# Side-chain swaps in an antibody Fv against a Streptomyces RidA family protein

The target is a RidA family protein from Streptomyces: MSDEVRKISSGAPWEERFGYSRAVELPNGLVLVAGCTSTVNGRIDEGGPYEQTVTAFGVAVKALESLGLGREDVVRTRMYITHARDVDDVGRAHKELFDDVRPAATMLIVSGFVDPSLVVEVEVEAYRRTAAAS

The starting Fv, with VH and VL each numbered sequentially, is: VH: QVQLVQSGAEVKKPGASVKVSCKASGYTFTYYKINWMRQAPGQGLEWMGWIRAEFRLAKYADKFQGRVTFTLDTSISTAYMELSRLRSDDTAVYYCARDGRDPQGLAYWGQGTLVTVSS VL: DVVMTQSPLSLPVTLGQPASISCRSSQSLLLGYGTIALHWYLQKPGQSPQLLIYKASNRASGVPDRFSGSGSGTDFTLKISRVEAEDVGVYYCMQTVELPYTFGQGTKLEIK

In silico complex, binder last:
Amino acid sequence: MSDEVRKISSGAPWEERFGYSRAVELPNGLVLVAGCTSTVNGRIDEGGPYEQTVTAFGVAVKALESLGLGREDVVRTRMYITHARDVDDVGRAHKELFDDVRPAATMLIVSGFVDPSLVVEVEVEAYRRTAAAS
Amino acid sequence: QVQLVQSGAEVKKPGASVKVSCKASGYTFTYYKINWMRQAPGQGLEWMGWIRAEFRLAKYADKFQGRVTFTLDTSISTAYMELSRLRSDDTAVYYCARDGRDPQGLAYWGQGTLVTVSS
Amino acid sequence: DVVMTQSPLSLPVTLGQPASISCRSSQSLLLGYGTIALHWYLQKPGQSPQLLIYKASNRASGVPDRFSGSGSGTDFTLKISRVEAEDVGVYYCMQTVELPYTFGQGTKLEIK
């Protein structure tokens, strides 16, 4: 039990197709969440960079919630964006969501995503504090 | 068309609570925050906080610490603000407003709800 | 908290003449890639506030082009090139760079 990697599936078809998990939890309490976009229920959110960022982090935090963690447990965020002009909108969304948490954060400009309506993808890492009775 | 429609005026005694509703239409309710402001008679605008459906996240101005609670009912696209332990200086018009990407700022406002706290 | 200071607080103006309202913040409202988190509202008598200018200089939908905003850093100006009777009300600036969001004290524009 304590030596096992816990794995979470969101049920998305790509997880089976490409052999990955939505999230994994390591025995030391580190949780890694796969890259998330504004795709929800097989549909891509066509909102702008602010809206896509909120939705993408929502997907990531829901994966943490299935492990009994939450937004307050996030220690690292990464934001991949396609346009430099979107930094302030993406940054504003990140600040609204995490200003009371203050994770280590990275924002990078990338050449693009498979669907051109996507302008942001995010990753999170979280940390579970060791419980006395685990 | 984006619309925010608030509940009607209320008269309360000191020590009571009030719950104001803000029903939204014309947009995807969960994409945007709902901000709450108030305006005492003859005074300026004061930001109270905001709430959003994603993460069930609410932020409150420190001044309202422990007295205000924001909630949502996403099934009817409605936000609520509850202010407890009312004082006479809580007499004000209370507004809900949506912000968002374009335009940024508080682009859409409810009509306001007068709350009168009489001693 | 970011303190927003408006000047003047009372602005009597003759119809057809220009008007100018100043707003100063206690810290910069300029974000890292050029966004300025400063917005202007008009509250007409008996009405809710309405957005006039967002991001310092952008007119909201339906706002006449006689309204313009300018400034950067900590000093911002709203200008009305020709005041009309419908422009009467209280003007507020607001910052959204950090919580709590804060408003200026308001500038009451009235026709003299």
């Amino acid at each position: 039990m304590s030596d096992e990697v816990r794995k979470i599936s969101s049920g998305a078809p790509w997880e089976e197709r490409f052999g990955y998990s939505r999230a994994v939890e390591l025995p030391n309490g580190l949780v890694l969440v796969a890259g998330c976009t504004s795709t929800v229920n097989g549909r891509i959110d066509e909102g702008g960079p602010y809206e896509q960022t909120v939705t993408a982090f929502g997907v990531a935090v829901k994966a943490l919630e299935s492990l009994g963690l939450g937004r307050e447990d996030v220690v690292r965020t990464r934001m991949y964006i396609t346009h430099a002009r979107d930094v302030d909108d993406v940054g504003r969304a990140h600040k609204e969501l995490f200003d009371d948490v203050r994770p280590a954060a990275t924002m990078l400009i990338v050449s693009g995503f498979v669907d051109p309506s996507l302008v942001v993808e995010v990753e999170v890492e979280a940390y579970r504090r060791t419980a006395a009775a685990s | 068309q984006v619309q925010l429609v608030q509940s009607g005026a209320e008269v309360k005694k000191p020590g009571a609570s009030v719950k104001v509703s803000c029903k939204a239409s014309g947009y995807t309710f969960t994409y945007y925050k709902i901000n709450w402001m108030r305006q005492a008679p003859g005074q300026g605008l004061e930001w109270m906080g905001w709430i959003r459906a994603e993460f069930r996240l609410a932020k409150y101005a420190d001044k309202f610490q422990g007295r205000v609670t924001f909630t949502l009912d996403t099934s009817i696209s409605t936000a609520y603000m509850e202010l407890s332990r009312l004082r006479s200086d809580d007499t004000a018009v209370y507004y809900c407003a949506r912000d968002g990407r374009d335009p940024q700022g508080l682009a859409y406002w409810g009509q306001g709800t007068l709350v009168t706290v009489s001693s | 908290d970011v303190v927003m200071t408006q000047s003047p607080l009372s602005l009597p103006v003759t119809l057809g003449q220009p008007a100018s309202i100043s707003c100063r913040s206690s810290q910069s409202l300029l974000l890292g890639y050029g966004t300025i988190a400063l917005h202007w509202y008009l509250q007409k008598p008996g009405q809710s506030p309405q957005l006039l200018i967002y991001k310092a200089s952008n007119r909201a939908s339906g706002v006449p082009d006689r309204f313009s905003g300018s400034g950067s850093g900590t000093d911002f100006t709203l200008k009305i090139s020709r005041v009309e009777a419908e422009d009467v009300g209280v003007y507020y600036c607001m910052q959204t760079v950090e919580l709590p969001y804060t408003f200026g004290q308001g500038t009451k524009l009235e026709i003299k």

Every structure and binding change here comes from a computational model, and none is measured.

1. Carrying VH L57Y, the binder is predicted to bind far worse than the starting design, which remains the current lead. The leucine rests against target L97, whereas with tyrosine the model finds no reliable binding arrangement. A larger, more polar ring may not fit this hydrophobic spot.

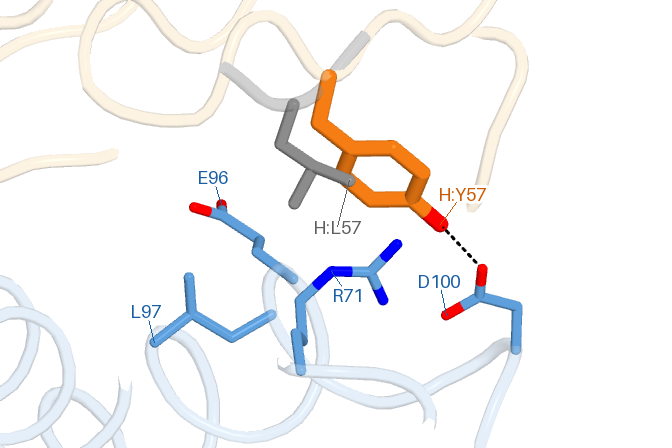
VH L57Y is shown near target R71, E96, L97 and D100, with the old side chain gray, the new one orange and target residues blue. The close-ups each come from a single predicted structure, whose polar contacts are dashed; the text follows the consensus of the predictions, so the two can differ.

2. Next we model VH R101Y, and it appears to leave binding about the same. The arginine lies against target E51. Tyrosine spreads along the target from G47 to E51 and adds a backbone hydrogen bond to E51, while VH F55 loses target R71. The broader contact brings no clear benefit, so we keep arginine.

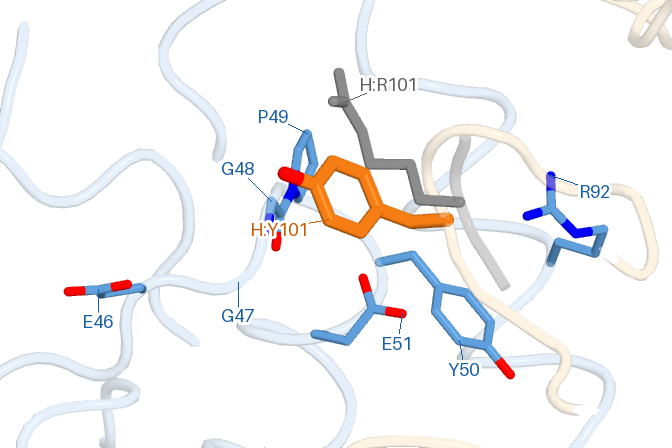
VH R101Y is shown with target E46 through E51 and R92.

3. Swapped into the current lead, VH Y32H/W50K severely impairs predicted binding. VH Y32 hydrogen-bonds to target E51, and VH W50 leans on target E96. Once both are replaced, the Fv cannot be placed with confidence. Lysine might seem a natural partner for a glutamate, but at least one of the original aromatics seems to be needed. Both stay.

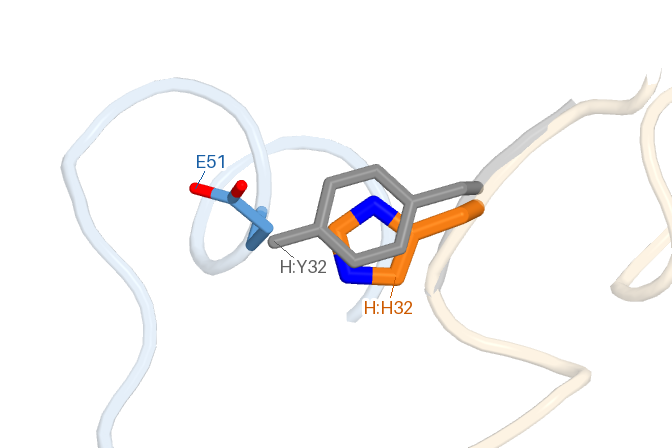
VH Y32H is shown beside target E51.

4. In terms of predicted binding, VH K33H is a large step backward. The lysine forms a salt bridge with target E96, although it also sits near the positive target R92. The histidine candidate yields no trustworthy complex and is dropped. Shorter and mostly uncharged, histidine probably cannot maintain that bridge.

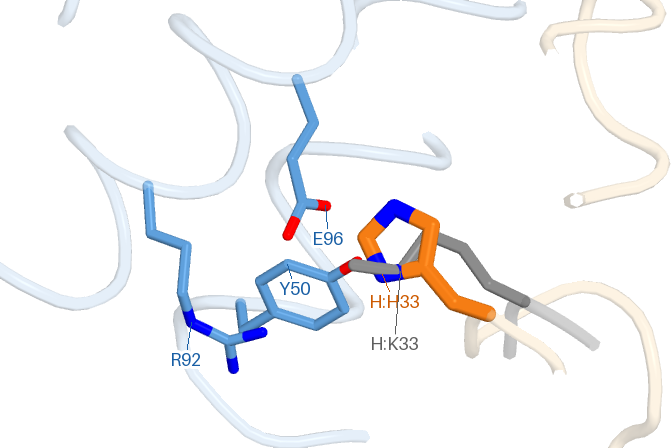
VH K33H is shown with target Y50, R92 and E96.

5. Candidate VH K33Y gives a large loss of predicted affinity, again without a dependable structure. Tyrosine offers length and a hydroxyl, but no positive charge for target E96. Both replacements suggest that the salt bridge outweighs any repulsion from target R92, and lysine stays.

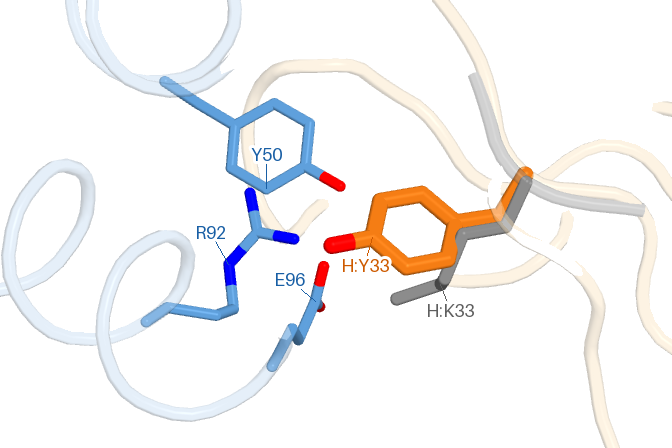
VH K33Y, overlaid on the earlier design's pose, is shown with target Y50, R92 and E96.

6. Now we look at VH R52L, and the prediction is enhanced binding. Arginine hydrogen-bonds to target Y50, forms a salt bridge with E96 and touches V54; leucine keeps only the V54 contact. Meanwhile, VH D102 reaches target G48 and makes a backbone hydrogen bond to E51, despite their like charges. VH F55 loses target R71, and VH R101 loses target E51. A compact hydrophobic group may suit the valine better and let CDR-H3 resettle. This becomes the current lead.

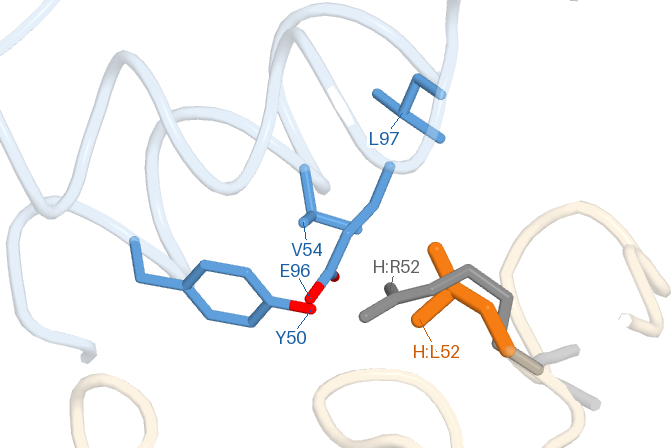
VH R52L is shown with target Y50, V54, E96 and L97.

7. Carrying VL G34S, the binder is predicted to bind better than the current lead. Glycine only grazes target D88, whereas serine makes both backbone and side-chain hydrogen bonds to it. VL G32 gives up its backbone bond to that aspartate, but VL L31 gains contact with target R92, and VL Y101 hydrogen-bonds to the same arginine. A small hydroxyl suits a carboxylate, though the surrounding shifts may matter as much. We carry the swap forward.

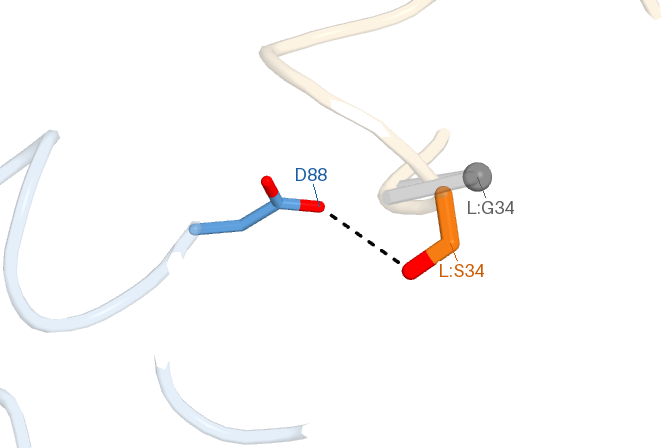
VL G34S is shown beside target D88.

8. Here we model VH G100L, and it appears to impair binding. Either residue only brushes target E51, so the added bulk finds no real partner. VH Y31 gains target T55, but VH F55 loses target V54, and VH D102 loses both target G48 and its hydrogen bond to the Y50 backbone. Glycine may allow a CDR-H3 shape that leucine disturbs, and it stays.

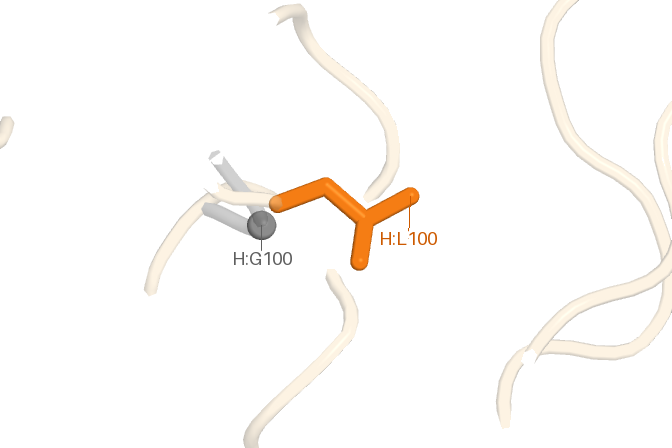
VH G100L is shown with no target residue close enough to draw.

9. Swapped into the current lead, VL L31F boosts predicted binding. Leucine at this stage touches just target R92, while phenylalanine lies across D88, G91, R92 and K95 on the target helix. Glycine has no side chain, so G91 plausibly leaves a hollow for a flat ring, bordered by the hydrocarbon stems of arginine and lysine. This candidate takes over as the current lead.

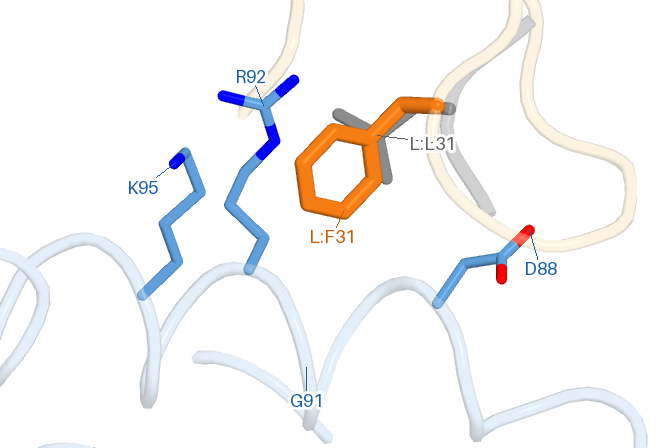
VL L31F is shown with target D88, G91, R92 and K95.

10. In terms of predicted binding, VL S34A/V97Y is neither a gain nor a loss. Alanine keeps the backbone hydrogen bond to target D88 but lacks the side-chain one. Valine skims target R92, and tyrosine finds no lasting partner. Elsewhere, VH K59 gains a salt bridge with target D100. The serine hydroxyl may be dispensable, or its loss may be offset. Neither swap is kept.

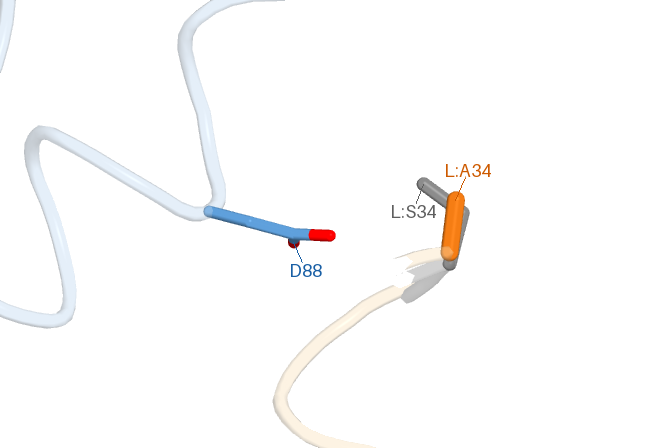
VL S34A is shown beside target D88.

11. Candidate VH E54L/P103D comes out about level in predicted affinity. Leucine preserves the glutamate's contacts with target V54 and G58 but gives up its salt bridge to K62. Aspartate keeps the proline's contact with target Y50 and forms a salt bridge with R92, yet also approaches the negative E96. VH L52 loses target L97. Gains and costs may cancel, and the current lead stands.

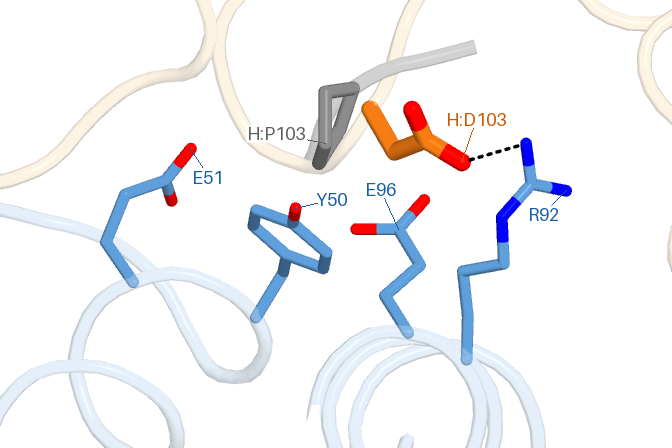
VH P103D is shown with target Y50, E51, R92 and E96.

12. Now we look at VL F31D/G32S, and the prediction is greatly reduced binding. The ring's broad contact with the helix gives way to a salt bridge with target R92, and serine loses the glycine's faint touch on target D88. VH D102 also parts from target G48 and E51, although VH Y31 gains target T55 and VL Y33 settles against target D88 and G91. Losing the ring is a plausible cause, but the serine could contribute. We keep neither swap.

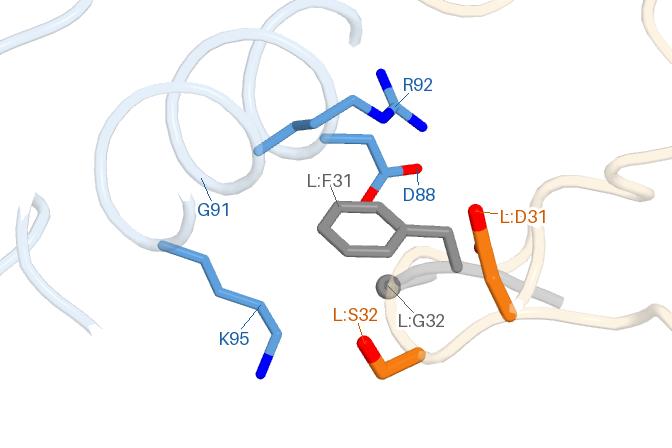
VL F31D/G32S is shown with target D88, G91, R92 and K95.

13. Carrying VH Y31I/E54L, the binder is predicted to bind better than the current lead. Tyrosine touches and hydrogen-bonds to target D45, whereas the shorter, branched isoleucine rests on target E46 and E51. Leucine again keeps target V54 and G58 without the K62 bridge, and VH L52 again loses target L97. Since VH E54L also appears in the level result of candidate 11, it is tempting to credit isoleucine, but neither swap is tested alone. Both go forward.

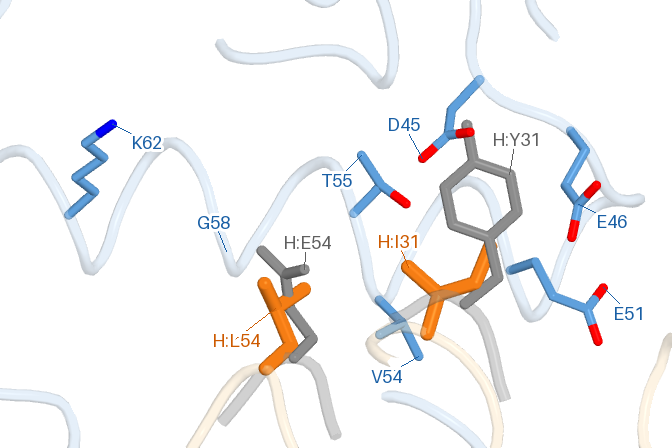
VH Y31I/E54L is shown with target D45, E46, E51, V54, G58 and K62.

14. Here we model VH D102W/VL Y33H, and the pair appears to impair binding. Tryptophan keeps the aspartate's contact with target D89 and backbone hydrogen bond to E51, but loses G48 and Y50, including the bond to the Y50 backbone. Histidine keeps the tyrosine's backbone bond to target D88 but loses V87. VH I31 also loses target E51, and VH P103 loses target Y50 and R92. The bulky indole may displace CDR-H3, though either swap could be responsible. Both are set aside.

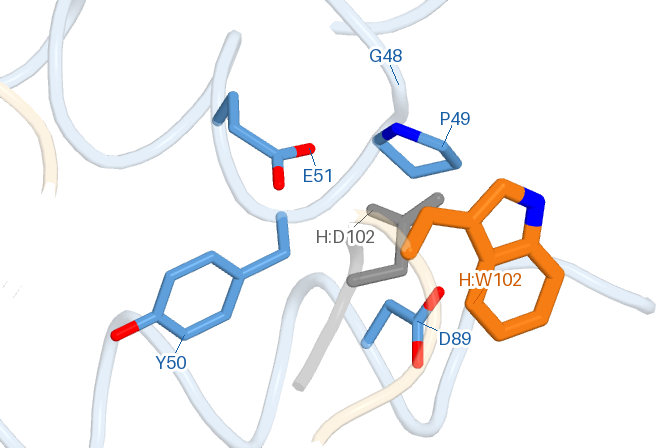
VH D102W is shown with target G48 through E51 and D89.

15. Swapped into the current lead, VL G32E weakens predicted binding. Like glycine, glutamate makes only glancing contact with target D88. VL Y33 gains contact with that aspartate, but VL S34 loses its side-chain hydrogen bond to it, and VH T28 loses a backbone bond to target E46. Extra bulk or negative charge may unsettle this loop, so glycine stays.

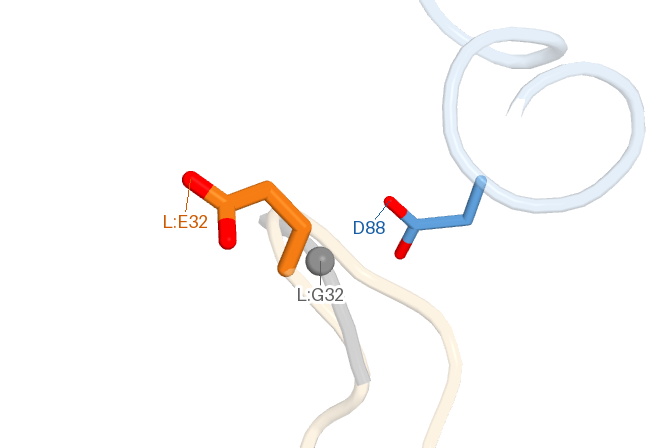
VL G32E is shown beside target D88.

16. In terms of predicted binding, VH D102N/VL T96I roughly matches the current lead. Asparagine keeps target G48 and the hydrogen bonds to Y50 and E51. It removes the like-charge pairing with target E51 and D89, but no longer nestles against Y50 and D89. Isoleucine retains the threonine's backbone bond to target R92 and adds side-chain contact. VH R101 trades target G47 for a bond to the E46 backbone, while VH T28 loses its own bond to that residue. These exchanges may balance, and neither swap is kept.

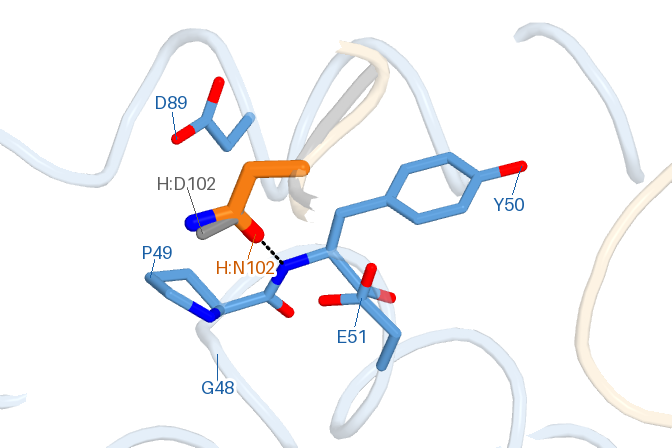
VH D102N is shown with target G48 through E51 and D89.

The best design overall is candidate 13, which carries VH Y31I/R52L/E54L and VL L31F/G34S and is predicted to bind far better than the start, with a confidently modeled interface.

Its sequence is: VH: QVQLVQSGAEVKKPGASVKVSCKASGYTFTIYKINWMRQAPGQGLEWMGWILALFRLAKYADKFQGRVTFTLDTSISTAYMELSRLRSDDTAVYYCARDGRDPQGLAYWGQGTLVTVSS VL: DVVMTQSPLSLPVTLGQPASISCRSSQSLLFGYSTIALHWYLQKPGQSPQLLIYKASNRASGVPDRFSGSGSGTDFTLKISRVEAEDVGVYYCMQTVELPYTFGQGTKLEIK

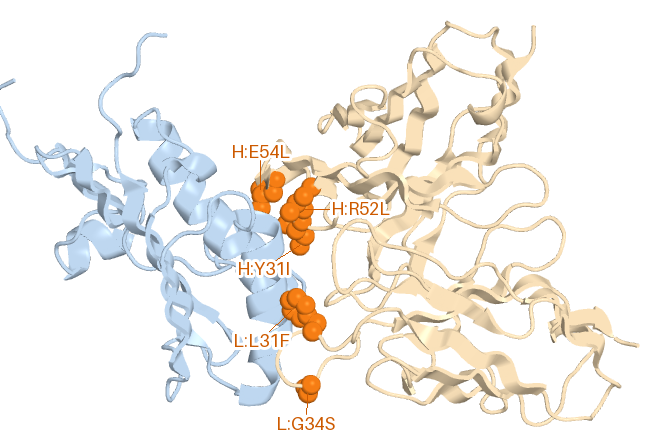
The whole final complex is shown with the target pale blue, the binder pale orange and side chains that differ from the start as orange spheres.

So what does this target want from a binder? Around target E96 and E51, the predictions favor a positive lysine at VH 33, together with the aromatic pair VH Y32 and VH W50. Across the largely nonpolar patch of target V54, F57, G58, V61 and L97, they favor hydrophobic side chains: leucines at VH 52 and VH 57, flanking VH F55, which is never varied. Isoleucine at VH 31 and leucine at VH 54 are favored as a pair.

Along the target helix from D88 to K95, the predictions favor an aromatic ring at VL 31 and hydrogen bonds to target D88 from VL Y33, VL T35 and a small residue such as serine at VL 34. Near target G48 to E51, a short polar side chain seems to suit VH 102, although that evidence comes from paired swaps.

The predictions argue against rings at VH 33, tyrosine at VH 57, leucine in place of VH G100 and glutamate in place of VL G32. They also caution against choosing a swap for its salt bridge or its extra contacts alone, since a favored side chain must also leave the neighboring loops well placed on the target.